User: The target is an anti-sigma-factor antagonist from Verrucomicrobiota, possibly a single domain: MPSTPPVFLVNAHHEPVVVRVHGRATLHNSAPLKRFFQRLVEQGRRQFVLDFHDCTGVDSTFLGIIAGTSMQLLQAKPQGTLTLVRMNERVKELVTNLGLHKLPTVQLAKVDGYKPGAKDEVLPSEKLSEKEGARMILQAHENLVEIDASNRSKFQDVIAFLKSQTE

The starting antibody Fv is: VH: QVQLVQSGAEVKKPGASVKVSCKASGYNSKFFYIHWVRQAPGQGLEWMGWIKGKNGETNYAQKFQGRVTMTRDTSISTAYMELSRLRSDDTAVYYCARSLLFKDLLFFNRFDYWGQGTLVTVSS VL: DIQMTQSPSSLSASVGDRVTITCRASQSIYYNLNWYQQKPGKAPKLLIYAADYLASGVPSRFSGSGSGTDFTLTISSLQPEDFATYYCQQGEDDPYTFGQGTKVEIK

Predicted structure:
Amino acid sequence: MPSTPPVFLVNAHHEPVVVRVHGRATLHNSAPLKRFFQRLVEQGRRQFVLDFHDCTGVDSTFLGIIAGTSMQLLQAKPQGTLTLVRMNERVKELVTNLGLHKLPTVQLAKVDGYKPGAKDEVLPSEKLSEKEGARMILQAHENLVEIDASNRSKFQDVIAFLKSQTE
Amino acid sequence: QVQLVQSGAEVKKPGASVKVSCKASGYNSKFFYIHWVRQAPGQGLEWMGWIKGKNGETNYAQKFQGRVTMTRDTSISTAYMELSRLRSDDTAVYYCARSLLFKDLLFFNRFDYWGQGTLVTVSS
Amino acid sequence: DIQMTQSPSSLSASVGDRVTITCRASQSIYYNLNWYQQKPGKAPKLLIYAADYLASGVPSRFSGSGSGTDFTLTISSLQPEDFATYYCQQGEDDPYTFGQGTKVEIK
């Protein structure tokens, strides 16, 4: 196959907003999702579902973006929720080891309460400059430290490195 | 441009020691590890250990524990590997390679730049 | 220690052939698998990192796949400059072990 399958399929026509993750969600492809969440929360959307059924892997940058959105929803009026469904064992392990489940706006659920919407739309890819990319990655890791202080020892060296690249 | 430049070839007798240098340029070494990897003639690659640029912390493969010492001199951006009590089966090309080694990140663990290699020959 | 087993140990192929090399880890390494190319007398060169990401400057005919324990390097259309030895290497845990190598030779 010459083309890469889309990573994020979204349906924002209803509540909840549903994002389906296909394949591997990482620093290389998560910028469009970050902007999508920011836009929709600013527009007043408060209920989000991330469906990991077809997700094969994630990294700490993607999870840091999720952490950032969850903190935004925590501060929103009314307060929002972000529900993570159908994670494989490895993805669930990463989510819990990084402390995302500790945020009151984050819910981990099986299938009940999740209802797929109408036809999903592909979230357009987004090209970032090298510095914009480094700033996104830095913010994602700072988010992870903010939600769980035990993450500081995990990420302090990478944060220092990214700060040196974004000055 | 990132570069790792190693010291020249060495010929040693059994029982001696050798110290190979790896001078880094084009990046800030405090954010990286230097790994040492060797390759005996006609053989594959064998990881020996790493030294952390930030603080000089080391970790050695069990096989080399007690015979290898890795050090660095931050003032000249140079890492060193010293192997003692040499045997004929220590004859190999010795490489340095750099990485960002963040064990709890599931990304970026790779040797992106390598030195040119240093042949160490151990013969009686 | 995590053992890395490559297959085949060597292969012969012609220019234009599709070449597939496999690497198996003795335990799950998630996506922490790298591929290197080494030509005689030269240092290894990074080709693929994190199972399927192409390193800078590497031609698109190289691709990687897999996760967990089973990984594949594919060269879609072999070129004269691709005759070399290829190594997989796991980055999950020290010692950071390599596969034994796969020599790709001209048929």

Where do they meet?

Advisor: The heavy chain faces the target's helical surface around Asp157 and Phe161, while the light chain covers loops around Arg24 and Thr56. Antibody residues carry H: or L:, target residues have no prefix, and numbering runs sequentially along each chain. Every structure and change in binding here is computed, not measured.

User: What does L:D52Y do in CDR-L2?

Advisor: It is expected to reduce affinity sharply. L:Asp52 forms a salt bridge with Arg24, and with tyrosine the complex cannot be placed reliably. Lost charge pairing or added bulk could be responsible.

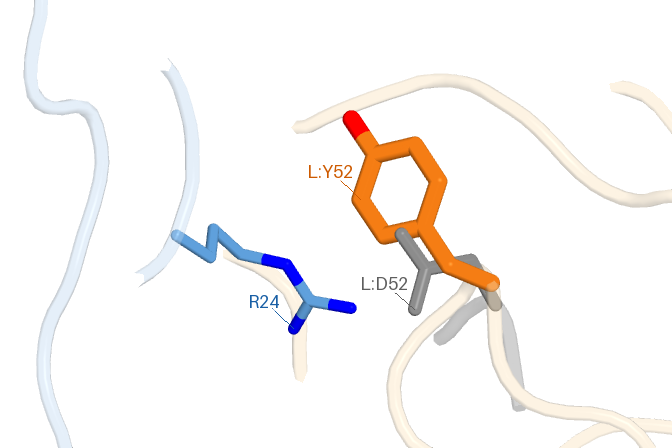
L:D52Y beside Arg24, with the old side chain gray, the new one orange and target residues blue. The close-ups each come from a single predicted structure, whose polar contacts are dashed; the text counts only contacts that most of the models share.

User: And L:Y30K in CDR-L1?

Advisor: The modelled interface deteriorates badly. L:Tyr30 rests against Gly57, Arg90 and Leu94 and hydrogen-bonds to the Val58 backbone. The lysine candidate has no dependable binding geometry, plausibly because it removes the ring and brings positive charge near Arg90.

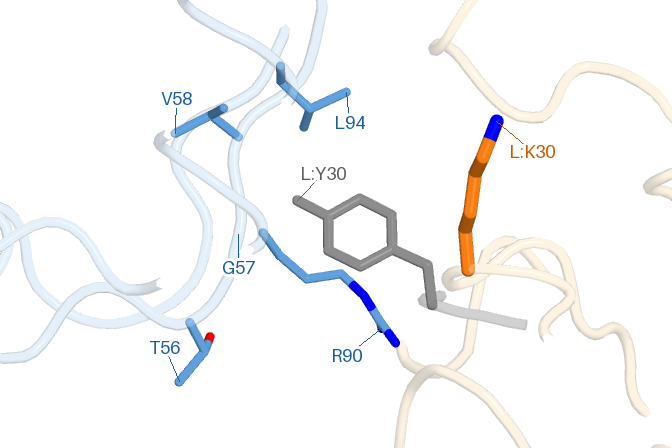
L:Y30K with Gly57, Val58, Arg90 and Leu94.

User: How about H:F31R in CDR-H1 with H:F102L in CDR-H3?

Advisor: The pair is predicted to be very harmful. H:Phe31 covers Ala160, Phe161 and Ser164, and H:Phe102 lies against Asp157 and Val158. With both rings gone the docking is uncertain, and neither swap can be blamed alone.

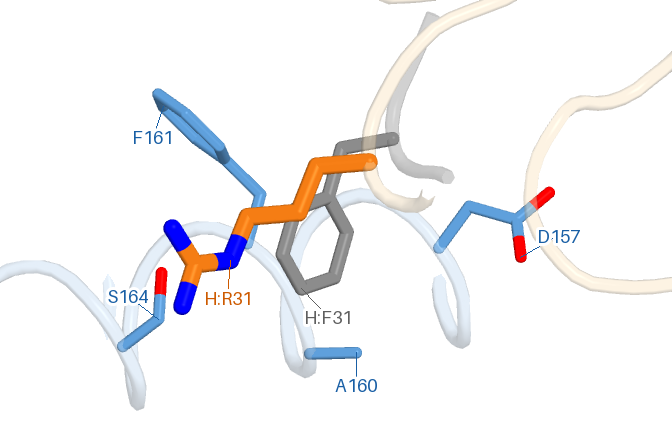
H:F31R with Asp157, Ala160, Phe161 and Ser164.

User: What about L:Y30F?

Advisor: This swap is predicted to be harmless, though no improvement. Phenylalanine keeps only the Arg90 contact, giving up the Val58 hydrogen bond, and neighbouring L:Tyr31 leaves Gly57. Set beside lysine, this suggests the ring matters more than the hydroxyl.

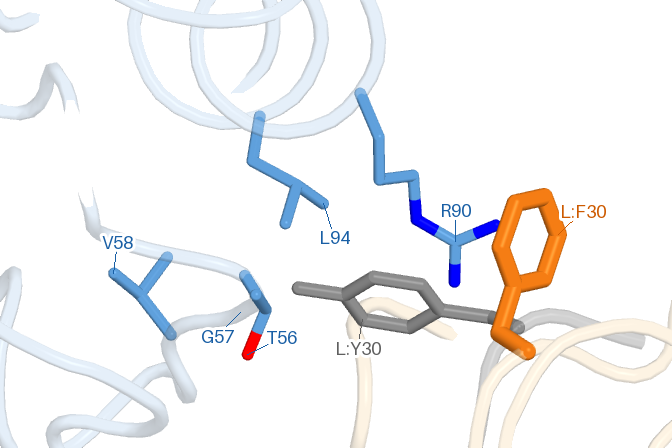
L:Y30F with Gly57, Val58, Arg90 and Leu94.

User: Suppose H:L106W in CDR-H3 comes with L:D52Q?

Advisor: Together they are expected to reduce affinity. H:Trp106 reaches Leu94, where leucine has no stable contact, while L:Gln52 trades the Arg24 salt bridge for a hydrogen bond and packing. L:Tyr31 loses Gly57. The missing charge is a plausible cause, but tryptophan may contribute.

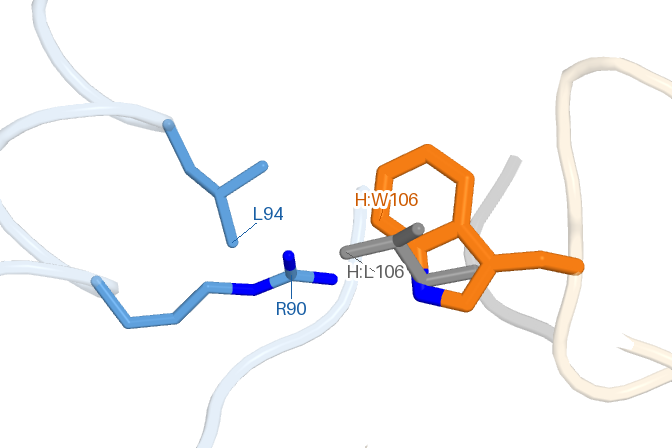
H:L106W with Arg90 and Leu94.

User: What happens with H:F108N, also in CDR-H3?

Advisor: Predicted binding stays about level. Neither side chain engages the target consistently, which may explain the tolerance. L:Tyr31 again loses Gly57, apparently at little cost.

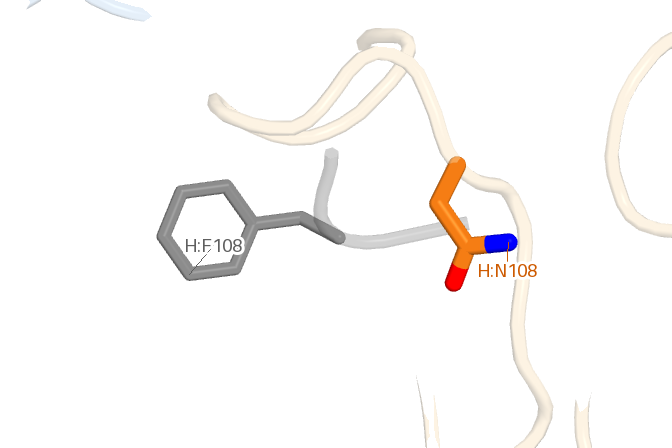
H:F108N, with the old binder laid onto the new pose and no target residue close enough to draw.

User: And H:F32Y in CDR-H1 alongside L:Y30F?

Advisor: The modelled interface neither improves nor deteriorates. H:Tyr32 meets Phe161 just as phenylalanine does, so there seems to be room for a hydroxyl. L:Phe30 again keeps only Arg90, and L:Tyr31 leaves Gly57.

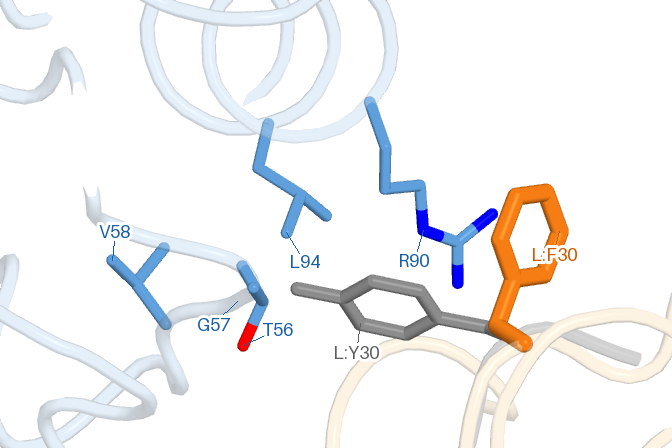
L:Y30F in the paired candidate, with Gly57, Val58, Arg90 and Leu94.

User: How does H:F107W in CDR-H3 fare?

Advisor: Little change in affinity is expected. H:Phe107 touches Leu27 and His28; tryptophan keeps Leu27 but exchanges His28 for Ile137, His141 and Val158, while L:Tyr31 loses Gly57. The larger ring fits, yet its wider reach brings no clear gain.

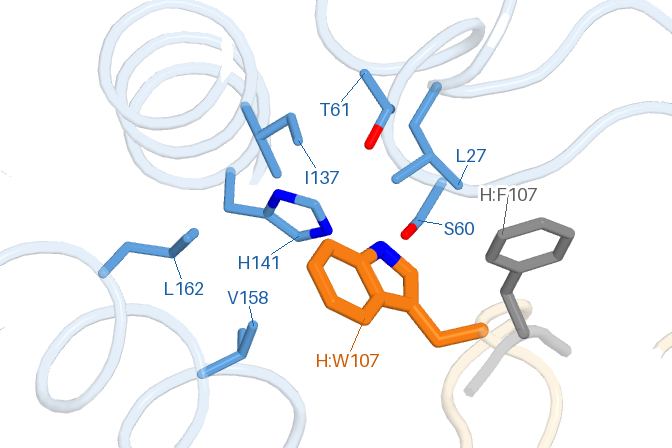
H:F107W with Leu27, Ile137, His141 and Val158.

User: What of H:F31S with L:D52P?

Advisor: The modelled interface deteriorates severely, and no trustworthy arrangement emerges. Serine removes the ring over Ala160 and Phe161, while proline removes the charge facing Arg24 and constrains the backbone. Either could be enough.

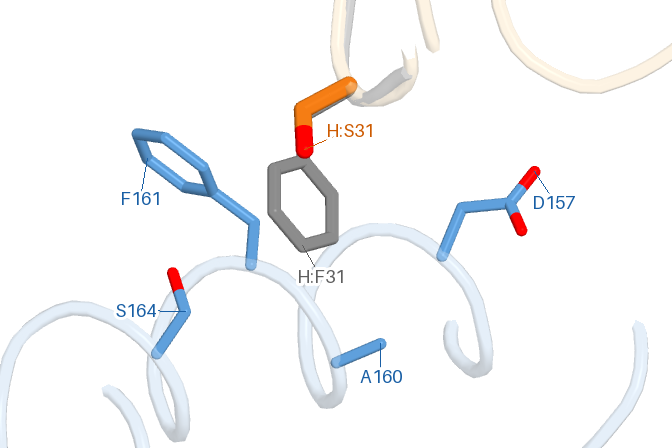
H:F31S laid onto the earlier design's pose, with Asp157, Ala160, Phe161 and Ser164.

User: And H:F102Y combined with L:E92T in CDR-L3?

Advisor: They are predicted to be harmless, without helping. H:Tyr102 keeps Val158 but not Asp157, and L:Tyr31 slips off Gly57. L:Glu92 only grazes Arg90, so threonine probably sacrifices little by making no lasting contact. The starting design remains the baseline.

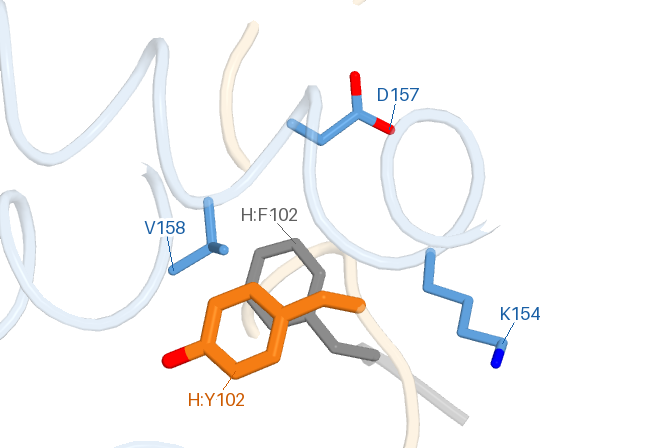
H:F102Y with Lys154, Asp157 and Val158.

User: What about H:K52R in CDR-H2 with L:Y53W in CDR-L2?

Advisor: A large loss of affinity is expected. H:Lys52 pairs with Asp157, while L:Tyr53 lies against Arg24 and His28 and hydrogen-bonds to Thr26. The swaps preserve charge and aromatic character, yet the candidate cannot be positioned with confidence. Extra bulk may be the trouble, at either position or both.

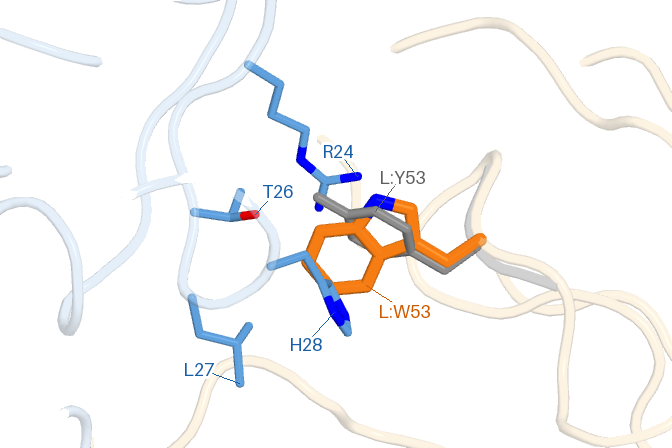
L:Y53W laid onto the earlier design's pose, with Arg24, Thr26, Leu27 and His28.

User: What does H:D104Y do in CDR-H3?

Advisor: The modelled interface improves, and this candidate becomes the baseline. Aspartate contacts only Lys154. Tyrosine keeps that contact, adds Leu94, Leu98 and Phe155, and hydrogen-bonds to Ser60 through its backbone. A ring probably suits this largely hydrophobic patch better than a carboxylate. The gain comes despite L:Tyr31 losing Gly57 and its bond to the Thr56 backbone, and L:Tyr53 losing its bond to Thr26.

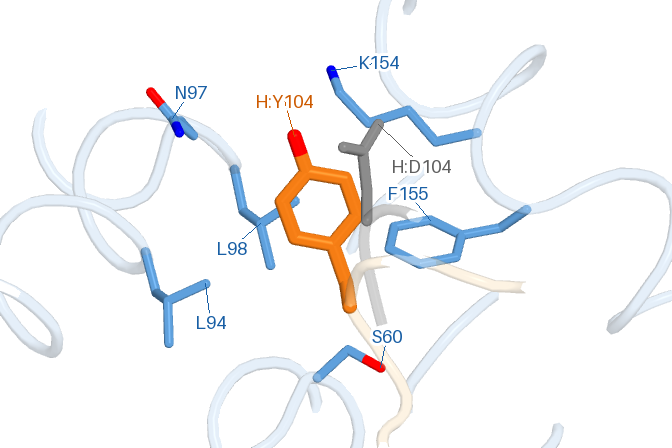
H:D104Y, with the old binder laid onto the new pose, among Ser60, Leu94, Leu98, Lys154 and Phe155.

User: On that baseline, what about the framework swap L:Y49S?

Advisor: It is predicted to be harmful, so the baseline stands. L:Tyr49, hydrogen-bonded to His28 at the start, only brushes it in this baseline. Serine makes no consistent contact, and L:Tyr53 comes away from Arg24. The framework ring may help by supporting CDR-L2.

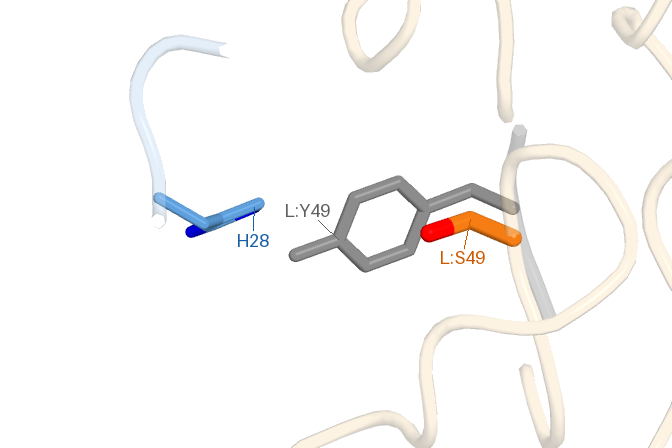
L:Y49S beside His28.

User: And H:S29T in CDR-H1 with H:L106F?

Advisor: This pair is predicted to be helpful and is carried forward. Position H:29 has no persistent target contact before or after, and H:Phe106 merely skims Arg24, where leucine has no stable partner. Elsewhere, H:Phe102 gains Phe161 and H:Leu105 loses His141. These contacts do not clearly explain the gain. The loops may settle differently, but neither swap can take sole credit.

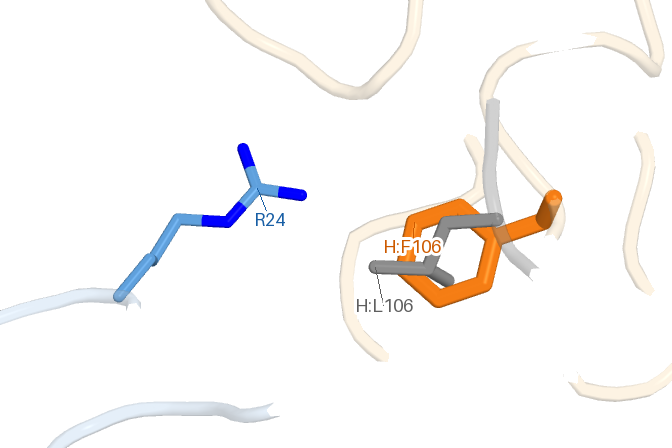
H:L106F beside Arg24.

User: Where does that leave the design?

Advisor: The best candidate carries H:S29T, H:D104Y and H:L106F. It is predicted to bind much better than the start, with a confidently modelled interface.

Its sequence is: VH: QVQLVQSGAEVKKPGASVKVSCKASGYNTKFFYIHWVRQAPGQGLEWMGWIKGKNGETNYAQKFQGRVTMTRDTSISTAYMELSRLRSDDTAVYYCARSLLFKYLFFFNRFDYWGQGTLVTVSS VL: DIQMTQSPSSLSASVGDRVTITCRASQSIYYNLNWYQQKPGKAPKLLIYAADYLASGVPSRFSGSGSGTDFTLTISSLQPEDFATYYCQQGEDDPYTFGQGTKVEIK

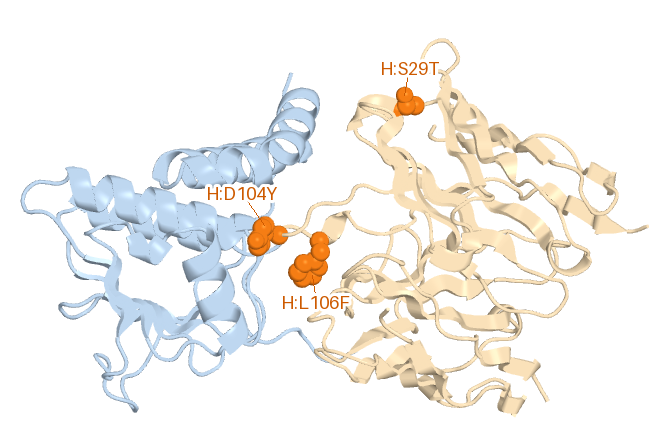
The final complex, with the target pale blue, the binder pale orange and side chains that differ from the start as orange spheres.

User: What does this target want from a binder?

Advisor: The predictions favor aromatic packing flanked by complementary charges. The clearest gain is tyrosine at H:104, against Leu94, Leu98, Lys154 and Phe155. Rings at H:31, H:32 and H:102 join H:Leu100 around Phe161, while H:Lys52 and H:Lys54 pair with Asp157. Phenylalanine or tryptophan suits H:107 beside Leu27, and H:Thr29 with H:Phe106 is favored as a pair.

On the light chain, they favor an aromatic at L:30 against Arg90, aspartate at L:52 facing Arg24, and tyrosine at L:49. L:Tyr31 and L:Tyr53 contact Thr56 and His28 respectively in the final model.

They argue against lysine at L:30, serine at L:49 and replacing L:Asp52. Removing the H:31 ring or enlarging H:52 and L:53 also looks risky, though that evidence comes only from paired swaps. Extra contacts alone, as with H:F107W, do not guarantee better predicted binding.